# Mutating a minibinder against a UPF0236 family transposase-like protein

The target was a UPF0236 family transposase-like protein from Coriobacteriia, possibly a single domain of it.

Target sequence: MVAAAMRKIAAGVLRRCIERFDAELVGNMPRGWSVHERAVRTLVTLVGGIAFVRTVFRDEFGRRRALADELLGIPPRARVSPGRS

Starting binder: EEEIEEFIEEILEKFEDFIEKIIKLIMKKKFGEEEEEEEEKREAKELIKEFKRVIQETYKEAIKKNPELAAIVNAIVEAAELLGKMIANALEEQ

The two are predicted to dock like this:
Amino acid sequence: MVAAAMRKIAAGVLRRCIERFDAELVGNMPRGWSVHERAVRTLVTLVGGIAFVRTVFRDEFGRRRALADELLGIPPRARVSPGRS
Amino acid sequence: EEEIEEFIEEILEKFEDFIEKIIKLIMKKKFGEEEEEEEEKREAKELIKEFKRVIQETYKEAIKKNPELAAIVNAIVEAAELLGKMIANALEEQ
């Protein structure tokens, strides 16, 4: 019981950290980039599955990029669900 | 619990200060015109190492006292480790 509560707390903090990281990226985005949208991403971590909102940017070539995911080394197709292949 | 929430706010503030510095270095490396890549690599790795060490030392007593606080510290350390992997990938490209 306590272990599950601890994982929830840890996951929430980790989520907040990633979202703070994303906010700093927005404030420091490269020249010519813009915010396309904010979208939810899920990730399996050491403290469990987390769902976080981060920014999908549009780069200078018009391509959509989730800069936070790229910088953190999060695979584009990773999922938290047990059905992950 | 209000004590847990206050602790979370405190540690997230320290993380935000750390992130501010790291983001500036990473953005210069990834998208900047800076030629001091080796110095930036060392600075970024040292900032991450220092942050993790300081957090664990600062909250060593809290970790022993309260499992909830330990979980929070572990989450912050995991966040810093994710940034460490990011720095290693970006800086070790060469």

All structures and binding effects here were computed with a model, not measured.

## The surface around target Cys17 and Phe21

Step 1 made p.Leu12Arg and p.Glu78Val in the starting binder, the first reference. Predicted affinity class: severely compromised. Binder Leu12, in helix 1, had rested against target Arg16 and Cys17, while Glu78, in helix 3, had touched target Leu14 and Leu46 and hydrogen-bonded to the Leu46 backbone. The mutant could not be placed reliably. Arginine may have been repelled by target Arg16, and valine's side chain cannot hydrogen-bond, but the effects could not be separated.

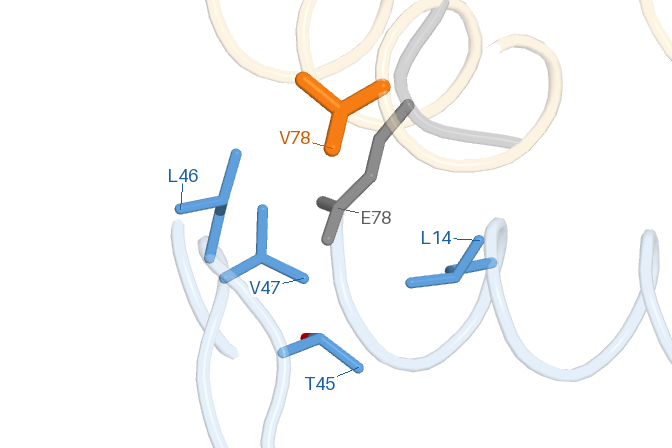
Binder p.Glu78Val, laid onto the earlier pose near target Leu14, Leu46 and Val47, with the old side chain gray, the new one orange and target residues blue. Throughout, dashed lines are the polar contacts of just the one model drawn; the text goes by what most predictions agree on, which may be fewer bonds.

For p.Phe15Ala with p.Ala79Gly, step 2, the model expected binding to fall steeply. Binder Phe15 and Ala79 had met target Cys17 from helices 1 and 3, and no dependable pose remained after both shrank. Losing the aromatic ring removed far more nonpolar surface, and perhaps some support between the binder's helices.

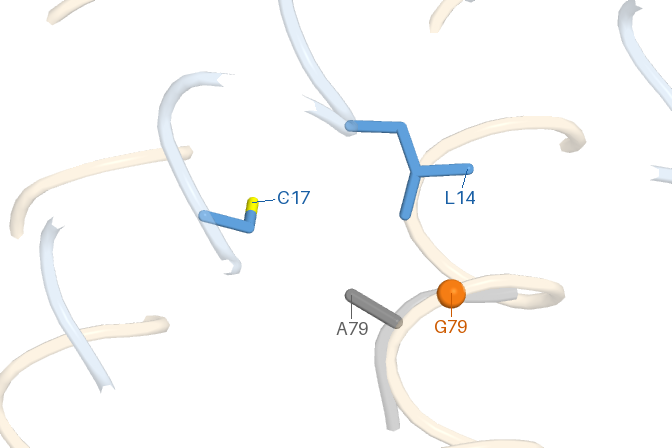
Binder p.Ala79Gly, laid onto the earlier pose beside target Leu14 and Cys17.

When step 3 introduced p.Pro67Ile, p.Glu68Gln and p.Leu83His, the prediction was much looser binding. In the binder loop before helix 3, Pro67 had only grazed target Met6, and Glu68 had lain against target Met6 and Ile9. Binder Leu83 had contacted target Phe21. Polar histidine may have suited that greasy spot poorly, or the loop may have changed shape; without a trustworthy pose, both remained guesses.

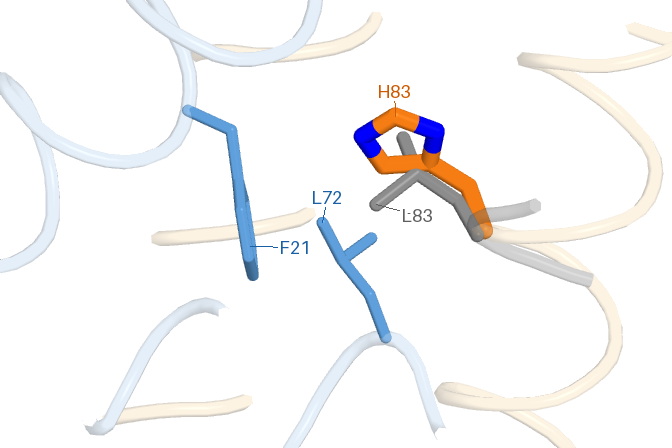
Binder p.Leu83His with target Phe21 and Leu72.

## Binder helix 1 and the loop before helix 3

According to the prediction for step 4, p.Ile23Val and p.Phe31Lys made the binder no better or worse at holding the target. Binder Val23, one carbon smaller, kept isoleucine's contacts with target Phe21, Glu24, Leu25 and Asn28. Lys31 found no stable partner where phenylalanine had covered target Pro30, Trp33 and Leu67, and binder Met86 lost target Phe21. The aromatic contact therefore seemed dispensable, unless valine compensated. The reference stayed.

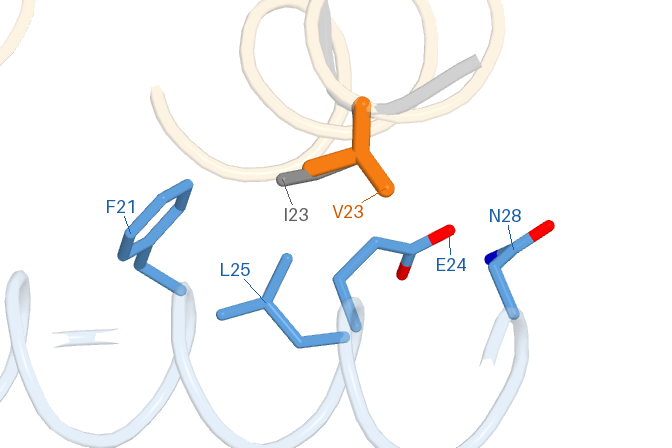
Binder p.Ile23Val among target Phe21, Glu24, Leu25 and Asn28.

Step 5 combined p.Glu68Lys and p.Leu83Phe, and honestly, the modelled mutant looked like a step backward. Binder Phe83 reached target Leu14, Cys17, Ile18, Phe21 and Leu72, where leucine had reached only Phe21. However, Lys68 no longer held target Met6 or Ile9. The binder also shifted, with its Ile72 and Ala75 leaving target Val13 and its Ala79 arriving there. The charge reversal or the new seating may have outweighed the ring's wider reach, and neither mutation was kept.

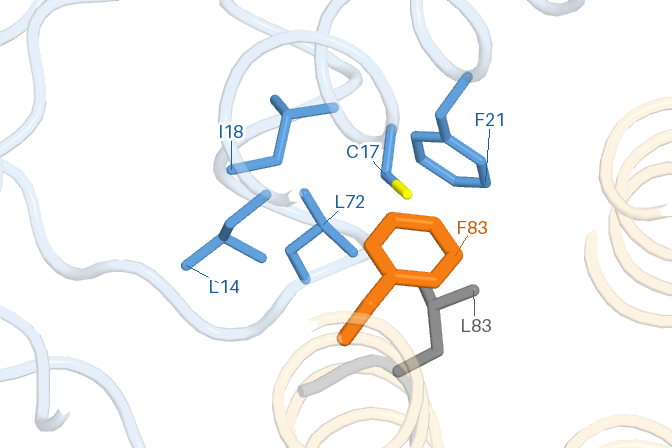
Binder p.Leu83Phe among target Leu14, Cys17, Ile18, Phe21 and Leu72, with the old binder laid onto the new pose.

With p.Phe15Ala and p.Phe31Ala, step 6, the binder was predicted to hold the target far less firmly. The mutations removed the rings facing target Cys17 and the target's Pro30, Trp33 and Leu67 patch, leaving no credible pose. Since binder Phe31 had been replaced without net cost in step 4, suspicion fell mainly on Phe15.

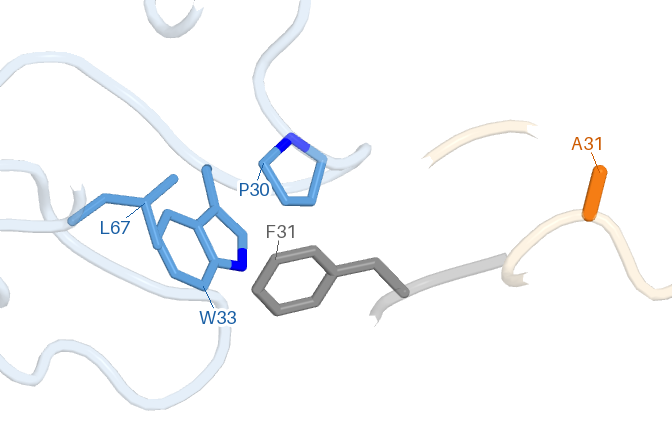
Binder p.Phe31Ala, laid onto the earlier pose by target Pro30, Trp33 and Leu67.

Step 7 paired p.Leu12Asp with p.Ile72Leu. Computed affinity class: badly compromised. Binder Ile72, in helix 3, had sat on target Ile9 and Val13, and leucine was a conservative replacement. Aspartate at binder position 12 might have paired with target Arg16, but no convincing complex emerged. Both charges had now fared poorly there, suggesting a need for a nonpolar side chain, though each came with a second mutation.

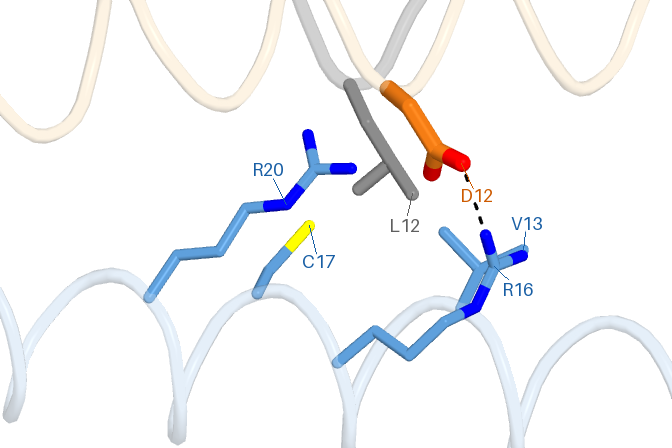
Binder p.Leu12Asp near target Val13, Arg16, Cys17 and Arg20.

## Target Glu24 and the patch around target Leu14

For p.Glu20Lys with p.Ile23Val, step 8, the model expected binding to rise. Binder Glu20, in helix 1, had sat close to the equally negative target Glu24. Lysine removed that pairing and lay against Glu24, while Val23 again preserved isoleucine's contacts. Binder Glu9 also gained a salt bridge to target Arg20, and binder Met27 reached target Leu25. Relief of repulsion was the likeliest explanation, although lysine was not tested alone. This mutant became the reference.

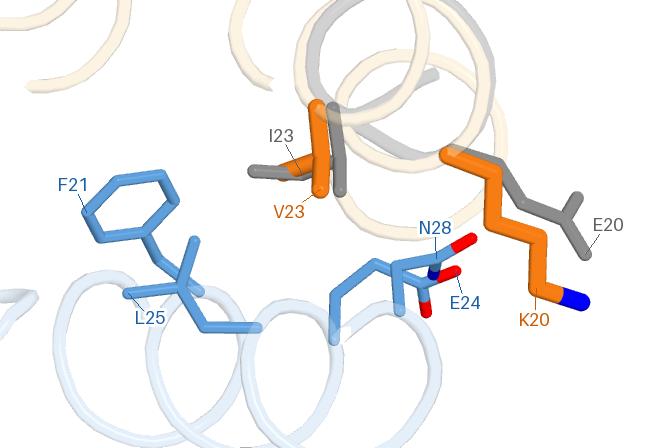
Binder p.Ile23Val and p.Glu20Lys facing target Phe21, Glu24, Leu25 and Asn28.

When step 9 introduced p.Glu78Asp and p.Ala79Ile, predicted binding stayed steady. The shorter binder Asp78 lost glutamate's contact with target Leu14 and its hydrogen bond to the target Leu46 backbone. Binder Ile79 kept target Cys17 and added Leu14, and binder Leu82 picked up target Leu72. Extra nonpolar contact may have offset the lost bond. Neither mutation was carried forward.

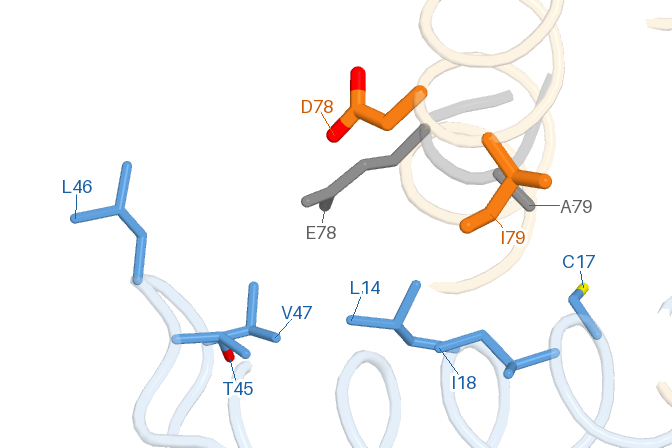
Binder p.Ala79Ile and p.Glu78Asp near target Leu14, Cys17 and Leu46.

According to the prediction for step 10, p.Phe15Pro and p.Ala75Ser made the binder much worse at holding the target. Its placement became uncertain. Proline removed the ring facing target Cys17 and probably disturbed binder helix 1, since it lacks the backbone NH that a helix uses for hydrogen bonding. Serine put a hydroxyl where binder Ala75 had fitted against the nonpolar target Ala10 and Val13. Either could have been costly.

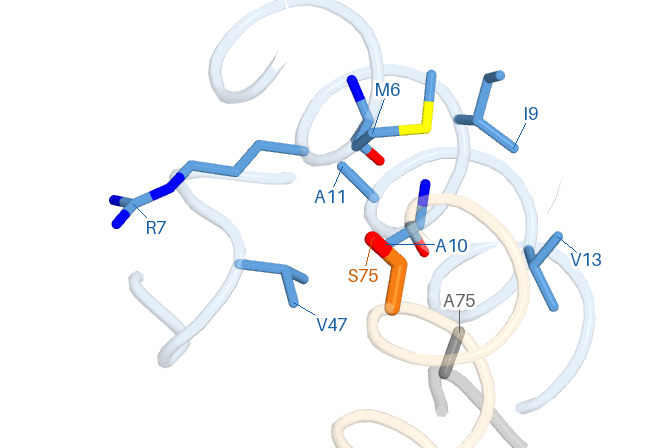
Binder p.Ala75Ser, laid onto the earlier pose near target Ala10 and Val13.

## Binder helix 3 and target Leu71

Step 11 combined p.Ile26Arg, p.Ile72Pro and p.Leu83Phe, and honestly, the modelled mutant looked like an improvement. Binder Phe83 again spread from target Phe21 to Leu14, Cys17, Ile18 and Leu72. Binder Pro72 touched target Met6 instead of Ile9 and Val13, perhaps tolerated because it lay near the start of its helix. In helix 1, Arg26 only brushed target Leu71, which isoleucine had contacted fully.

The pose shifted, bringing binder Glu78 onto target Val47 and binder Ala79 onto target Ala10. Binder Glu68 left target Met6 and Ile9, so losing those contacts was probably not the whole story in step 5. Filling the hydrophobic pocket plausibly helped, but the value of Phe83 seemed to depend on its companions. All three mutations entered the reference.

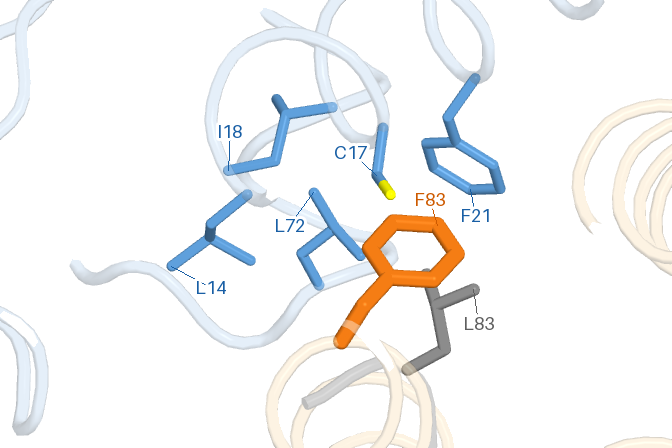
Binder p.Leu83Phe among target Leu14, Cys17, Ile18, Phe21 and Leu72, with the old binder laid onto the new pose.

With p.Ala79Gly and p.Leu82Ile, step 12, the binder was expected to hold the target more firmly. Binder Gly79 only skimmed target Ala10, Val13 and Leu14, where alanine had pressed against them. Ile82 kept target Leu14 and Val47 but gave up Leu46. These local losses did not explain the gain. A subtle resettling might have, since binder Ile22 reached target Phe21 and binder Met27 reached target Met29 and Pro30.

Both mutations were kept. Glycine's acceptance here pointed further toward the Phe15 mutation as the trouble in step 2, though the pose had since changed. Notably, binder Phe15 now no longer touched target Cys17.

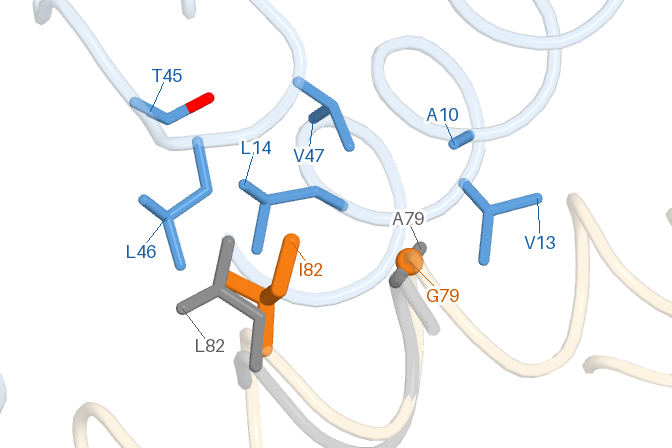
Binder p.Leu82Ile and p.Ala79Gly beside target Ala10, Val13, Leu14, Leu46 and Val47.

## The ends of binder helix 1 and the middle of helix 3

Step 13 made p.Glu5Tyr and p.Arg26Pro. Predicted affinity class: heavily compromised. Binder Glu5 had formed a salt bridge with target Arg16, whereas tyrosine made no lasting contact. Binder Arg26 had by now settled against target Leu71 and hydrogen-bonded to its backbone. Proline touched target Phe21 and Leu71 but lost that bond and probably strained the helix, consistent with binder Ile22 leaving target Phe21 and binder Val23 leaving target Asn28. The reference stood.

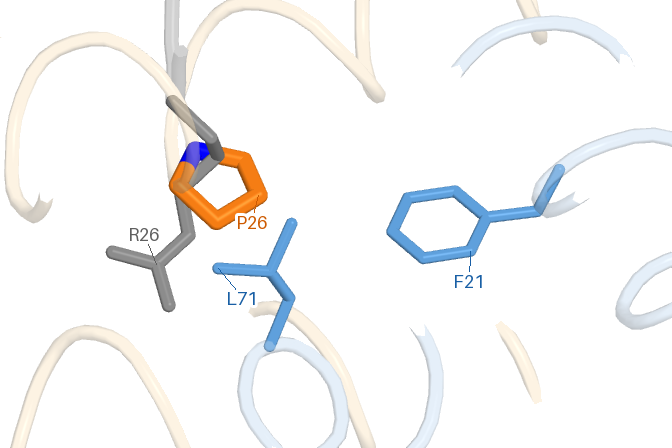
Binder p.Arg26Pro beside target Phe21 and Leu71.

For p.Phe31Tyr with p.Glu93Met, step 14, the model expected binding to hold level. Binder Tyr31 kept target Pro30 and Trp33 but lost Leu67, and position 93, at the end of helix 3, had no consistent target contact with either residue. Salt bridges from binder Glu9 to target Arg16 and from binder Lys30 to target Glu70 disappeared, while binder Phe83 regained target Leu72. Position 31 again seemed tolerant, and the reference was unchanged.

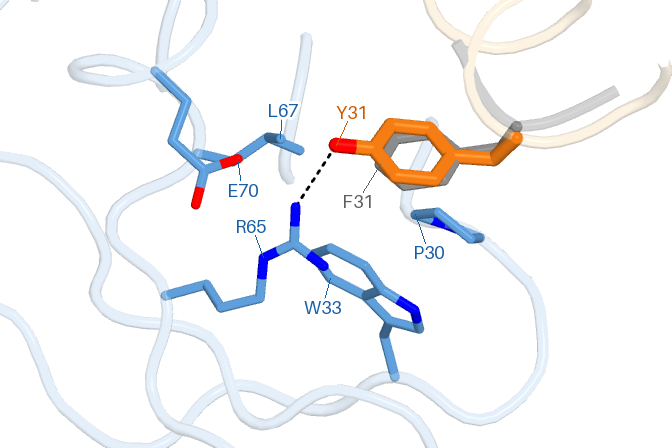
Binder p.Phe31Tyr near target Pro30, Trp33 and Leu67.

When step 15 introduced p.Lys30Arg and p.Lys52Gln, the prediction was tighter binding. Binder Lys30 had contacted target Leu67 and Leu71 and formed a salt bridge with target Glu70. Arginine kept only Leu71 of these and, like lysine, sat near the positive target Arg65. Binder position 52, in helix 2, had no steady hold on the target before or after. The contacts offered no explanation for the gain, but the pair joined the reference.

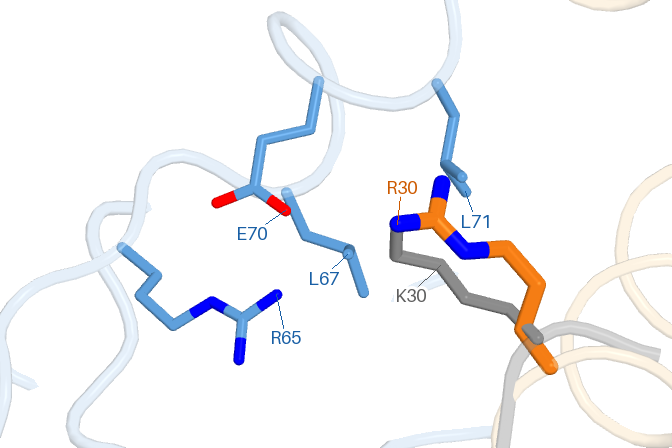
Binder p.Lys30Arg among target Arg65, Leu67, Glu70 and Leu71.

According to the prediction for step 16, p.Ala75Leu and p.Gly79Asn made the binder far worse at holding the target. Binder Leu75 kept target Met6 and Ala10 and traded Ile9 for Arg7. Asn79, replacing the lightly touching glycine, hydrogen-bonded to the target Ala10 backbone and met target Leu14 and Val47. Meanwhile, binder Glu5 lost its salt bridge to target Arg16, Ile22 left target Phe21, and Arg26 lost its bond to target Leu71.

The added bulk may have levered helix 1 out of place. Size at binder position 79 was not necessarily the cause, since isoleucine had been tolerated there in the earlier pose. The mutations were dropped.

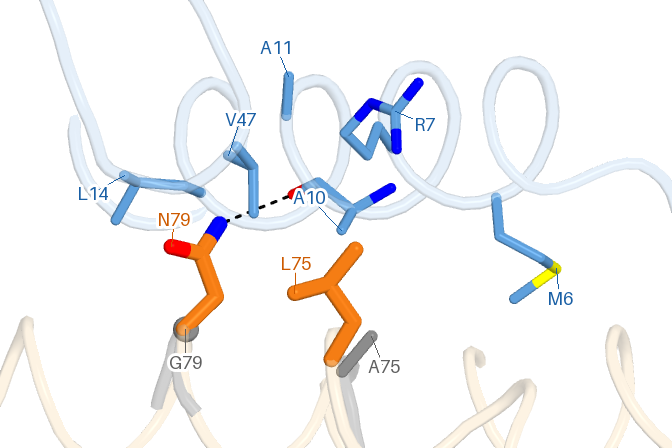
Binder p.Ala75Leu and p.Gly79Asn near target Met6, Arg7, Ala10, Leu14 and Val47, with the old binder laid onto the new pose.

## The whole interface

The best design came from step 15 and was predicted to bind far better than the start, with a confidently modelled interface. It carried p.Glu20Lys, p.Ile23Val, p.Ile26Arg, p.Lys30Arg, p.Lys52Gln, p.Ile72Pro, p.Ala79Gly, p.Leu82Ile and p.Leu83Phe.

Final binder: EEEIEEFIEEILEKFEDFIKKIVKLRMKKRFGEEEEEEEEKREAKELIKEFQRVIQETYKEAIKKNPELAAPVNAIVEGAEIFGKMIANALEEQ

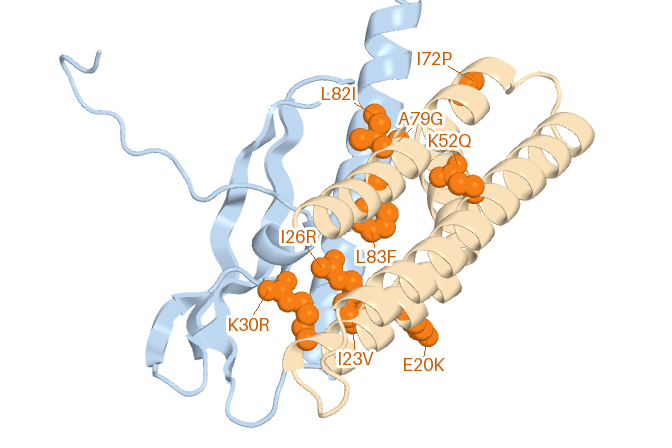
The final complex, with the target pale blue, the binder pale orange and side chains that differ from the start as orange spheres.

Mutations always came in groups, so single-residue preferences remained inferences. The predictions favored nonpolar coverage of target Leu14, Cys17, Ile18, Phe21 and Leu72. Binder Phe83 spanned that pocket in the right company, supported by Ile82, Met86, Ile87 and Ala90, while Ile19, Ile22 and Val23 met target Phe21 from helix 1. Small residues at binder positions 75 and 79 suited the surface around target Ala10.

Around that core, the predictions favored acidic binder residues at 5, 9 and 16 facing target Arg16 and Arg20, lysine at 20 beside target Glu24, and arginine at 26 reaching the target Leu71 backbone. Binder position 31 was forgiving. The changes to avoid were charge at binder position 12, proline within helix 1, histidine at 83, larger or polar residues at 75, and loss of Phe15, which may have mattered more to the binder's own fold than to direct contact.